Antibody Fv substitutions against a DUF4440 domain-containing protein from Flavobacteriales

Target sequence: MQKPTMQVWTDAWKKADPEVFKNVYAENGLIFPPNKPVVVGKENILDFMKGGLGKVDVFFEADSLELSENLAFEYGVFKDVEAESGKVMGEGKYSVTWILENSVWKILCHSWEMPVKL

Starting Fv, with each chain numbered sequentially: VH: EVQLVQSGAEVKKPGSSVKVSCKASGGTVRRYGISWVRQAPGQGLEWMGGISFITGEANYAQKFQGRVTITADESTSTAYMELSSLRSEDTAVYYCARVRQLEGLLDSWGQGTLVTVSS VL: NFMLTQPHSVSESPGKTVTISCTRSSGSIGAHYVYWYQQRPGSAPTTVIYRNDKLASGVPDRFSGSIDSSSNSASLTISGLKTEDEADYYCQSIDYRFKNIVFGGGTKLTVL

Modelled complex:
């Protein structure tokens, strides 16, 4: 079984195509933005994020990835990078639960925080 | 403290391949990757590629794409670098080094493995 | 895709100050961390400076690192130069888009 990879999110975000990006998430996926209510469902996640699509590049490095059949749990660190200059605009930590939908890994839950973990 | 211990020196003929191992011990390699860096006699450091122990994803410098294969065995904390189609200009010391890929710091280096390519 | 350019060699007398430059060919030097390594003959490199200007453990505070955005370069400065500082010095940075590591060409420091 192939492992899920946050590179799919990075690529979809950079492409800035709303249809491509929302389909990184499961149908009933969740995001947990810092200091904001949970956002439920891939359409609502797109609405929440579409204004920022592709404005910075986001790169991830996993600290842990645990797989069990159709689920995977991942956490790590990320950096926001200004596309034109390559300048690091921010960094933080994330966690993601992946679910296997029709043989494709989709994000079921996505949580992140800034500042960087200690 | 982590230590990276590499396999011993090798003498190879042109056209063959070499596989160098890099075993991490005495500490944790969790949350890290391994980079491979070579240094020809009297020359500077040249990055070849790297791998994550967590994801198993490898990446390569463009110069080596197609000739180098980097793999890792998380269960033994060992990374491997294989260079094929060897030529005399591949004579170098090959280092492995521990890295946080989004940091880029090579914070622990192996002792180096001399690979000599001669006919 | 970028290069880091260093002078091939520098020399200076004991007790003096030397600065080794590291110029980035494209993209901003300040957008990515710069690292400096010292290598003595027959040995693996060791870290001197990490994250632009922070001293690695055990490195004397006469070593310092800096960034100059106007010249798009990083510098390693060694004051109170000692003969034991004679070594090769490499700067290094990263391209996050490709997770590529790029080294400068290296600078041979001679202490005379």
């Amino acid at each position: 079984m192939q492992k899920p990879t946050m590179q799919v999110w990075t690529d979809a975000w950079k492409k800035a195509d709303p249809e491509v990006f929302k389909n990184v998430y499961a149908e009933n996926g969740l995001i947990f933005p810092p200091n904001k209510p949970v956002v439920v469902g891939k359409e609502n996640i797109l609405d929440f994020m579409k204004g920022g699509l592709g404005k910075v590049d986001v790169f991830f490095e996993a600290d842990s990835l645990e797989l069990s059949e159709n689920l995977a749990f991942e956490y790590g660190v990320f950096k926001d990078v200004e596309a034109e200059s390559g300048k690091v605009m921010g960094e933080g930590k994330y966690s993601v639960t992946w679910i296997l939908e029709n043989s494709v890994w989709k994000i079921l839950c996505h949580s992140w925080e800034m500042p960087v973990k200690l | 403290e982590v230590q990276l211990v590499q396999s011993g020196a090798e003498v190879k003929k042109p056209g063959s391949s070499v596989k160098v191992s890099c075993k991490a011990s005495g500490g944790t390699v969790r949350r890290y990757g391994i980079s491979w860096v070579r240094q020809a006699p009297g020359q500077g450091l040249e990055w070849m590629g790297g791998i994550s122990f967590i994801t198993g994803e490898a990446n390569y410098a463009q110069k080596f794409q197609g000739r180098v294969t980097i793999t890792a065995d998380e269960s033994t904390s060992t990374a491997y670098m294989e260079l094929s189609s060897l030529r005399s200009e591949d004579t170098a010391v090959y280092y492995c080094a521990r890295v946080r890929q989004l940091e880029g710091l090579l914070d622990s280096w192996g002792q180096g493995t001399l690979v000599t390519v001669s006919s | 895709n970028f290069m880091l350019t260093q002078p091939h060699s520098v020399s200076e007398s004991p007790g003096k100050t030397v600065t080794i430059s590291c110029t980035r060919s494209s993209g901003s030097i300040g957008a990515h961390y710069v690292y400096w390594y010292q290598q003595r003959p027959g040995s693996a490199p060791t870290t001197v400076i990490y994250r632009n200007d922070k001293l690695a453990s055990g490195v004397p505070d006469r070593f310092s690192g800096s960034i100059d955005s106007s010249s798009n370069s990083a510098s390693l400065t060694i004051s109170g130069l000692k003969t034991e500082d004679e070594a090769d010095y490499y700067c290094q940075s990263i391209d996050y888009r490709f997770k590529n590591i790029v080294f400068g060409g290296g600078t041979k420091l001679t202490v005379l």

Every structure here is computed, and every binding outcome is inferred from those models rather than measured.

1. Light-chain G27, in CDR-L1, only grazes target S85. What does the substitution G27D do?

Prediction: It is predicted to be harmless, and the starting design remains the baseline. The aspartate rests against target S85, while heavy-chain R30 loses its hydrogen bond to target S64. These changes may be minor or may offset each other.

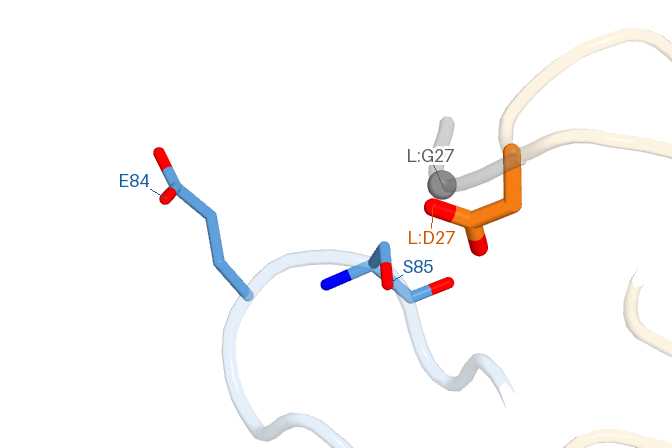
Light-chain G27D beside target E84 and S85, with the old side chain gray, the new one orange and target residues blue. Dashes in these pictures mark polar contacts in a single prediction; some don't hold up in repeat predictions, and the text doesn't count them.

2. Heavy-chain R31, in CDR-H1, lies against target D63. How does R31H fare?

Prediction: The design ranks worse, so arginine stays. The histidine variant has no reliably modelled position on the target. Histidine is shorter and mostly uncharged, so it probably complements the acidic D63 less well.

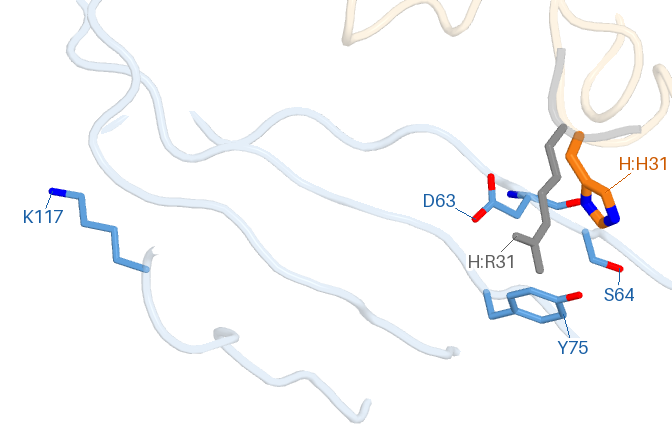
Heavy-chain R31H with target D63, S64, Y75 and K117.

3. Heavy-chain I54, in CDR-H2, covers the target strand from A62 to L65 and makes a backbone hydrogen bond to target K3. What follows from I54Q?

Prediction: Predicted affinity falls sharply, and the baseline stands. No dependable binding pose emerges. A flexible, polar glutamine is probably a poor replacement for a branched, nonpolar side chain seated against this strand.

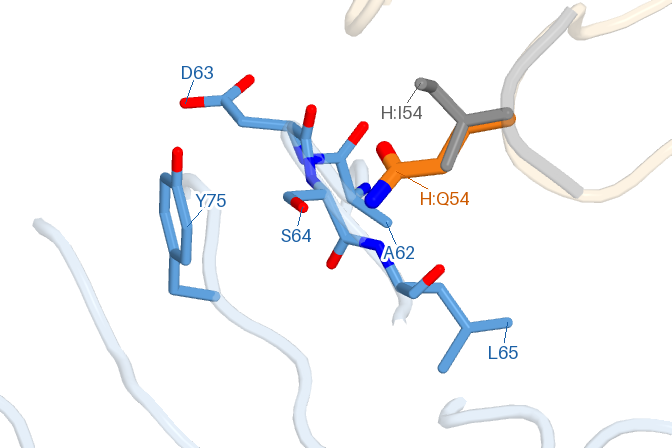
Heavy-chain I54Q overlaid on the baseline pose, with target A62 to L65 and Y75.

4. Heavy-chain L102, in CDR-H3, nestles among target F59, F60, E61, V77 and K79, with a backbone hydrogen bond to E61. What is the effect of L102N?

Prediction: The substitution is predicted to be very harmful and is dropped. The antibody's placement becomes uncertain. Asparagine resembles leucine in shape, but its amide likely suits this partly hydrophobic patch poorly, since burying a polar group without partners is costly.

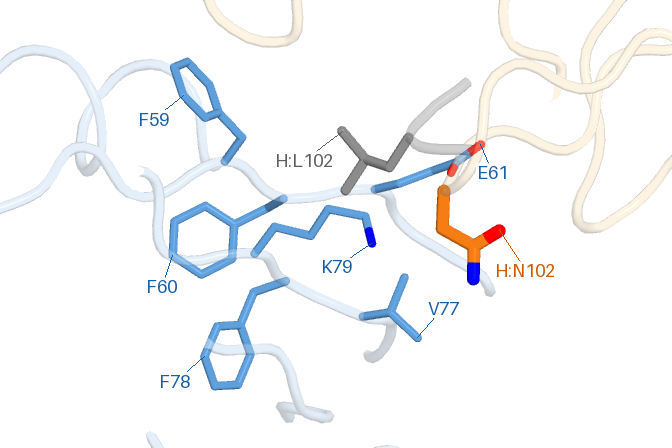
Heavy-chain L102N overlaid on the baseline pose, with target F59 to E61 and V77 to K79.

5. Heavy-chain E57, in CDR-H2, forms a hydrogen bond with target T5. How does E57S compare?

Prediction: It ranks about level with the baseline, which keeps its glutamate. Serine makes no lasting contact with the target, suggesting that the bond to T5 contributes little.

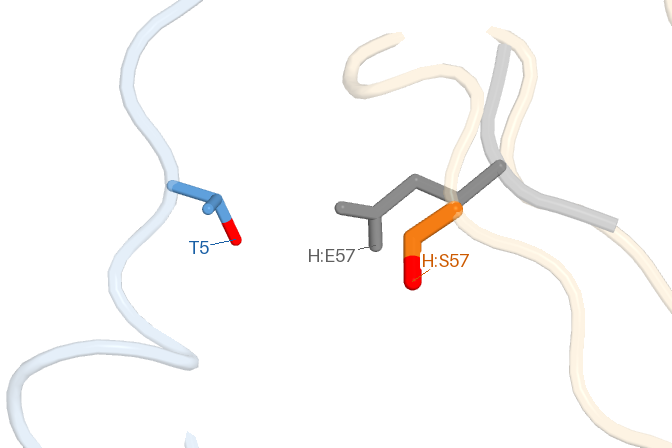
Heavy-chain E57S with target T5.

6. Light-chain Y33, in CDR-L1, has no consistent contact with the target. What happens with Y33F?

Prediction: Predicted affinity is essentially unchanged, and tyrosine is retained. Phenylalanine does not engage the target either, so the hydroxyl appears to matter little at the interface.

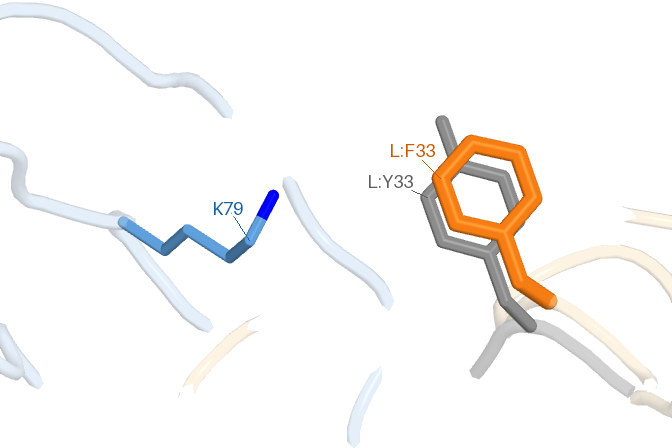
Light-chain Y33F with target K79.

7. Heavy-chain R30, in CDR-H1, has a hydrogen bond to target S64 and a salt bridge with target E66, while heavy-chain L102 occupies the patch around target F59 and V77. What does R30F+L102Y do?

Prediction: The pair ranks far worse and is set aside. The modelled complex is too uncertain to show new contacts. Phenylalanine cannot replace arginine's polar bonds, and tyrosine may be too bulky for the leucine site, but this design cannot separate the two effects.

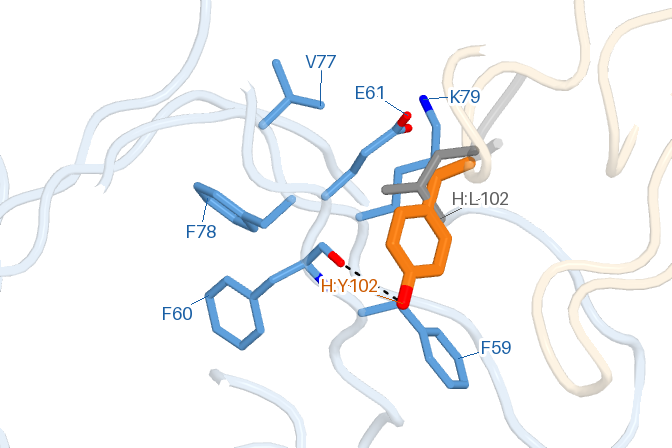
Heavy-chain L102Y with target F59 to E61 and V77 to K79.

8. Heavy-chain I54 lies along target A62 to L65, with its backbone hydrogen bond to target K3. How does I54V fare?

Prediction: Predicted affinity rises, and this design becomes the baseline. Valine touches the same stretch of strand, though the bond to K3 is gone. Alongside I54Q, this suggests a preference for a compact, branched, nonpolar side chain. The contacts alone do not explain why valine outranks isoleucine.

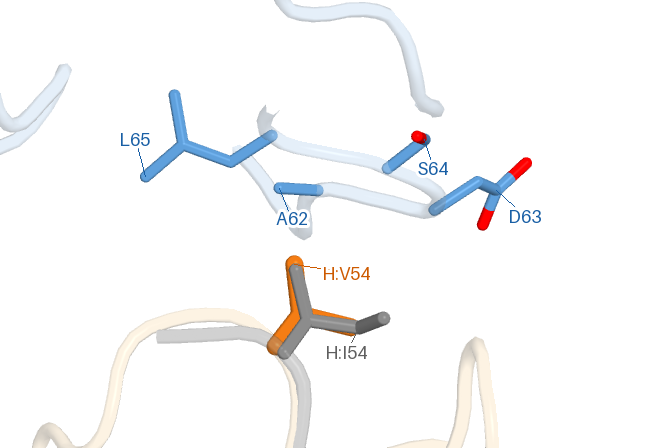
Heavy-chain I54V with target A62, D63, S64 and L65.

9. In this baseline, light-chain A31 in CDR-L1 touches target K87, and light-chain Y96 in CDR-L3 rests on target K79, V81 and V88. What comes of A31T+Y96F?

Prediction: The pair is predicted to be helpful, and both substitutions join the baseline. Threonine still touches K87, while phenylalanine keeps the tyrosine's partners and adds target F59. Elsewhere, light-chain K99 gains a hydrogen bond to target Q7, and heavy-chain R31 loses one to target Y75. Removing the hydroxyl may suit this largely nonpolar surface, although neither substitution can be credited alone.

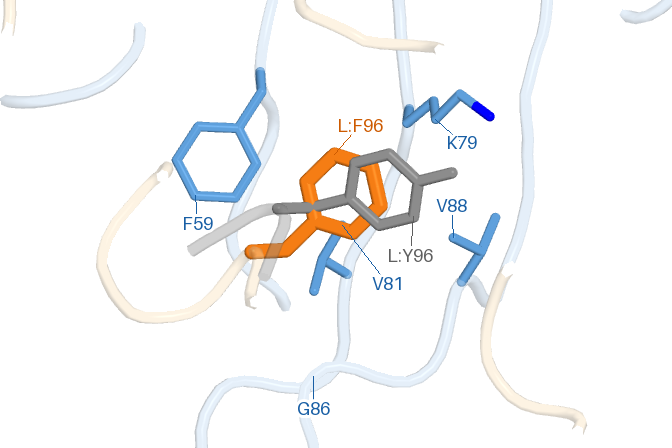
Light-chain Y96F with target F59, K79, V81, G86 and V88.

10. Heavy-chain R100, in CDR-H3, leans on target E61 and forms salt bridges with target E61 and D63. What is the effect of R100T?

Prediction: There is a large fall in predicted affinity, so arginine stays. The variant cannot be placed on the target with confidence. Short, neutral threonine cannot form salt bridges, which probably leaves the acidic pair without an important partner.

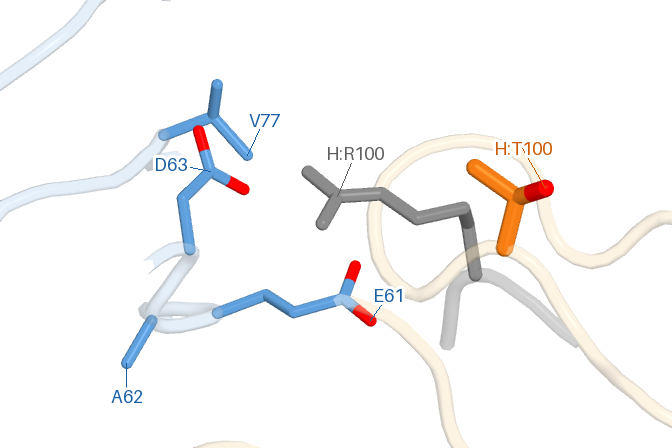
Heavy-chain R100T overlaid on the baseline pose, with target E61, A62, D63 and V77.

11. Heavy-chain L102 now contacts target F59, F60, E61, F78 and K79, keeping its backbone hydrogen bond to E61. How does L102W compare?

Prediction: Tryptophan ranks far worse, and leucine is kept. No convincing pose is found, possibly because the large ring does not fit. With asparagine also disfavored, the site seems to need both moderate size and nonpolar character.

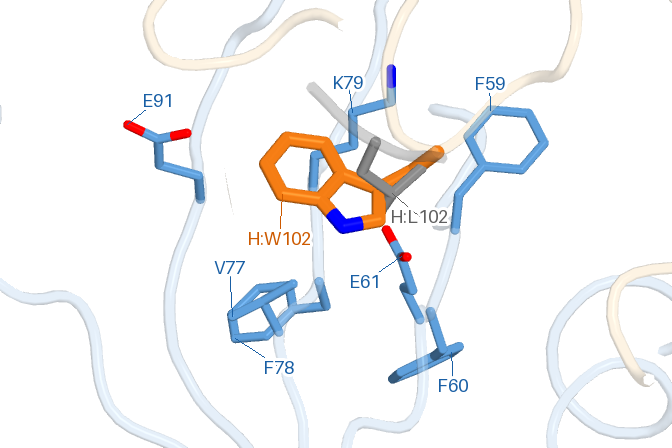
Heavy-chain L102W with target F59 to E61, V77 to K79 and E91.

12. In CDR-L3, light-chain I94 makes no persistent target contact, while light-chain R97 lies against target A83 and hydrogen-bonds to the backbone of target E84. What happens with I94A+R97G?

Prediction: Together they are predicted to be very harmful, and neither is kept. Alanine likewise has no stable contact, glycine merely brushes target F59, and light-chain F96 loses touch with target F59 and V88. Losing arginine's hold on the target loop may be responsible, but either substitution could also unsettle CDR-L3.

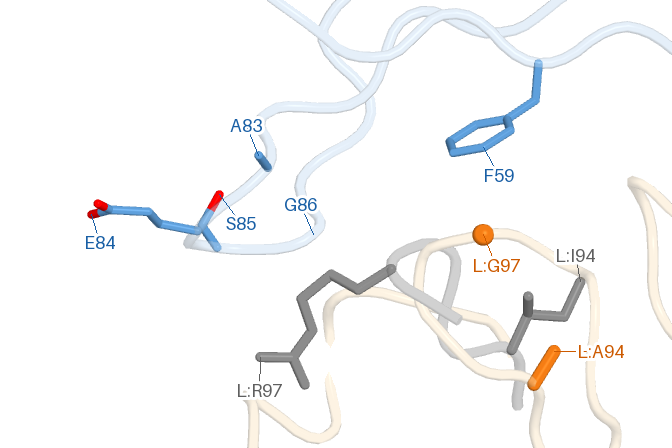
Light-chain I94A+R97G with target F59 and A83 to G86.

13. Heavy-chain E57 hydrogen-bonds to target T5, and heavy-chain R100 pairs with target E61 and D63. What does E57D+R100K do?

Prediction: The design ranks about the same, leaving the baseline as it is. Aspartate keeps the bond to T5 and lysine keeps the salt bridges, although light-chain F96 loses contact with target F59 and light-chain K99 loses its bond to target Q7. Set beside R100T, this suggests that positive charge on a long side chain is what matters at heavy-chain position 100.

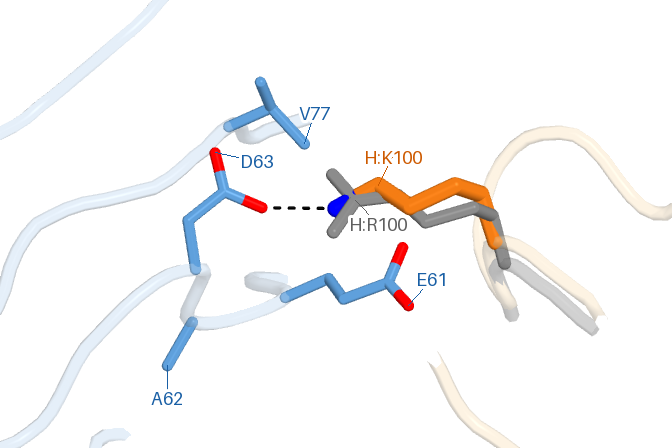
Heavy-chain R100K with target E61, A62, D63 and V77.

14. Light-chain R97 meets the target loop at A83 and the backbone of E84. What follows from R97W?

Prediction: Predicted affinity falls steeply, and arginine remains. The binding pose is no longer well defined. A rigid, bulky tryptophan probably cannot reproduce the way arginine reaches along the loop and donates hydrogen bonds to its backbone.

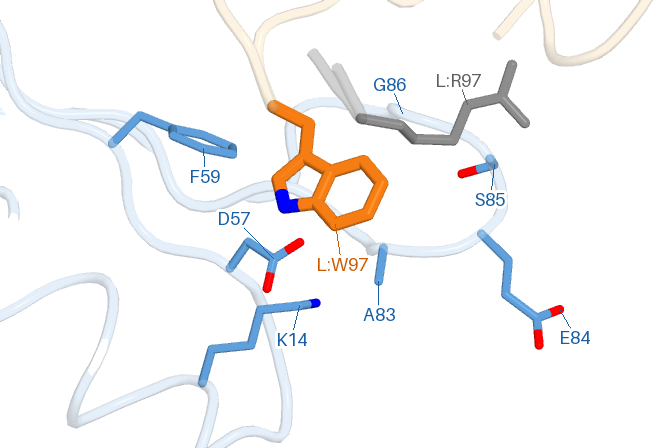
Light-chain R97W overlaid on the baseline pose, with target K14, D57, F59 and A83 to G86.

15. Light-chain F96 sits against target F59, K79, V81 and V88. How does F96L fare?

Prediction: It ranks better and becomes the baseline. Leucine keeps F59, K79 and V81 but gives up V88. Light-chain R97 gains a hydrogen bond to the backbone of target S85, and light-chain T31 shifts from target K87 to G86. The smaller side chain may let the neighboring antibody loops settle more snugly against the target.

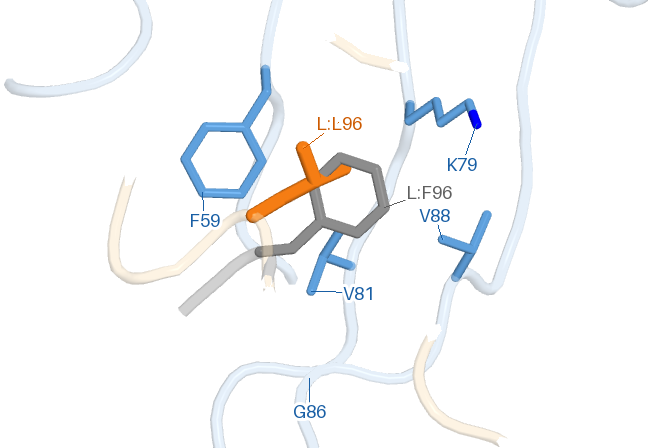
Light-chain F96L with target F59, K79, V81, G86 and V88.

The best design overall carries heavy-chain I54V and light-chain A31T+Y96L. It ranks far better than the start, and its interface is predicted with confidence.

Final sequence: VH: EVQLVQSGAEVKKPGSSVKVSCKASGGTVRRYGISWVRQAPGQGLEWMGGISFVTGEANYAQKFQGRVTITADESTSTAYMELSSLRSEDTAVYYCARVRQLEGLLDSWGQGTLVTVSS VL: NFMLTQPHSVSESPGKTVTISCTRSSGSIGTHYVYWYQQRPGSAPTTVIYRNDKLASGVPDRFSGSIDSSSNSASLTISGLKTEDEADYYCQSIDLRFKNIVFGGGTKLTVL

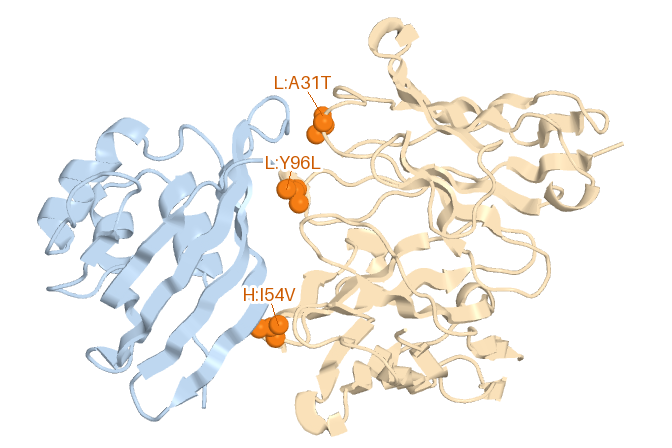
The whole final complex, with the target pale blue, the binder pale orange and the side chains that differ from the start as orange spheres.

What does this target want from a binder?

Along the target's strands, the predictions favor leucine at heavy-chain 102, covering target F59 to E61 and V77 to K79, and a long, positive side chain at heavy-chain 100 to pair with target E61 and D63. Arginine serves there, and lysine appears tolerated. Compact, nonpolar valine is preferred at heavy-chain 54, against target A62 to L65, and arginine outranks histidine at heavy-chain 31, beside target D63.

In the light chain, they favor leucine at 96, against target F59, K79 and V81, and arginine at 97, bonding to the target backbone from A83 to S85. Light-chain T31 reaches the same loop, though its own contribution is unresolved. Heavy-chain 57 and light-chain 27 and 33 tolerate the substitutions tried.

The predictions argue against polar amides at heavy-chain 54 or 102, tryptophan at heavy-chain 102 or light-chain 97, and removing the positive charge at heavy-chain 100.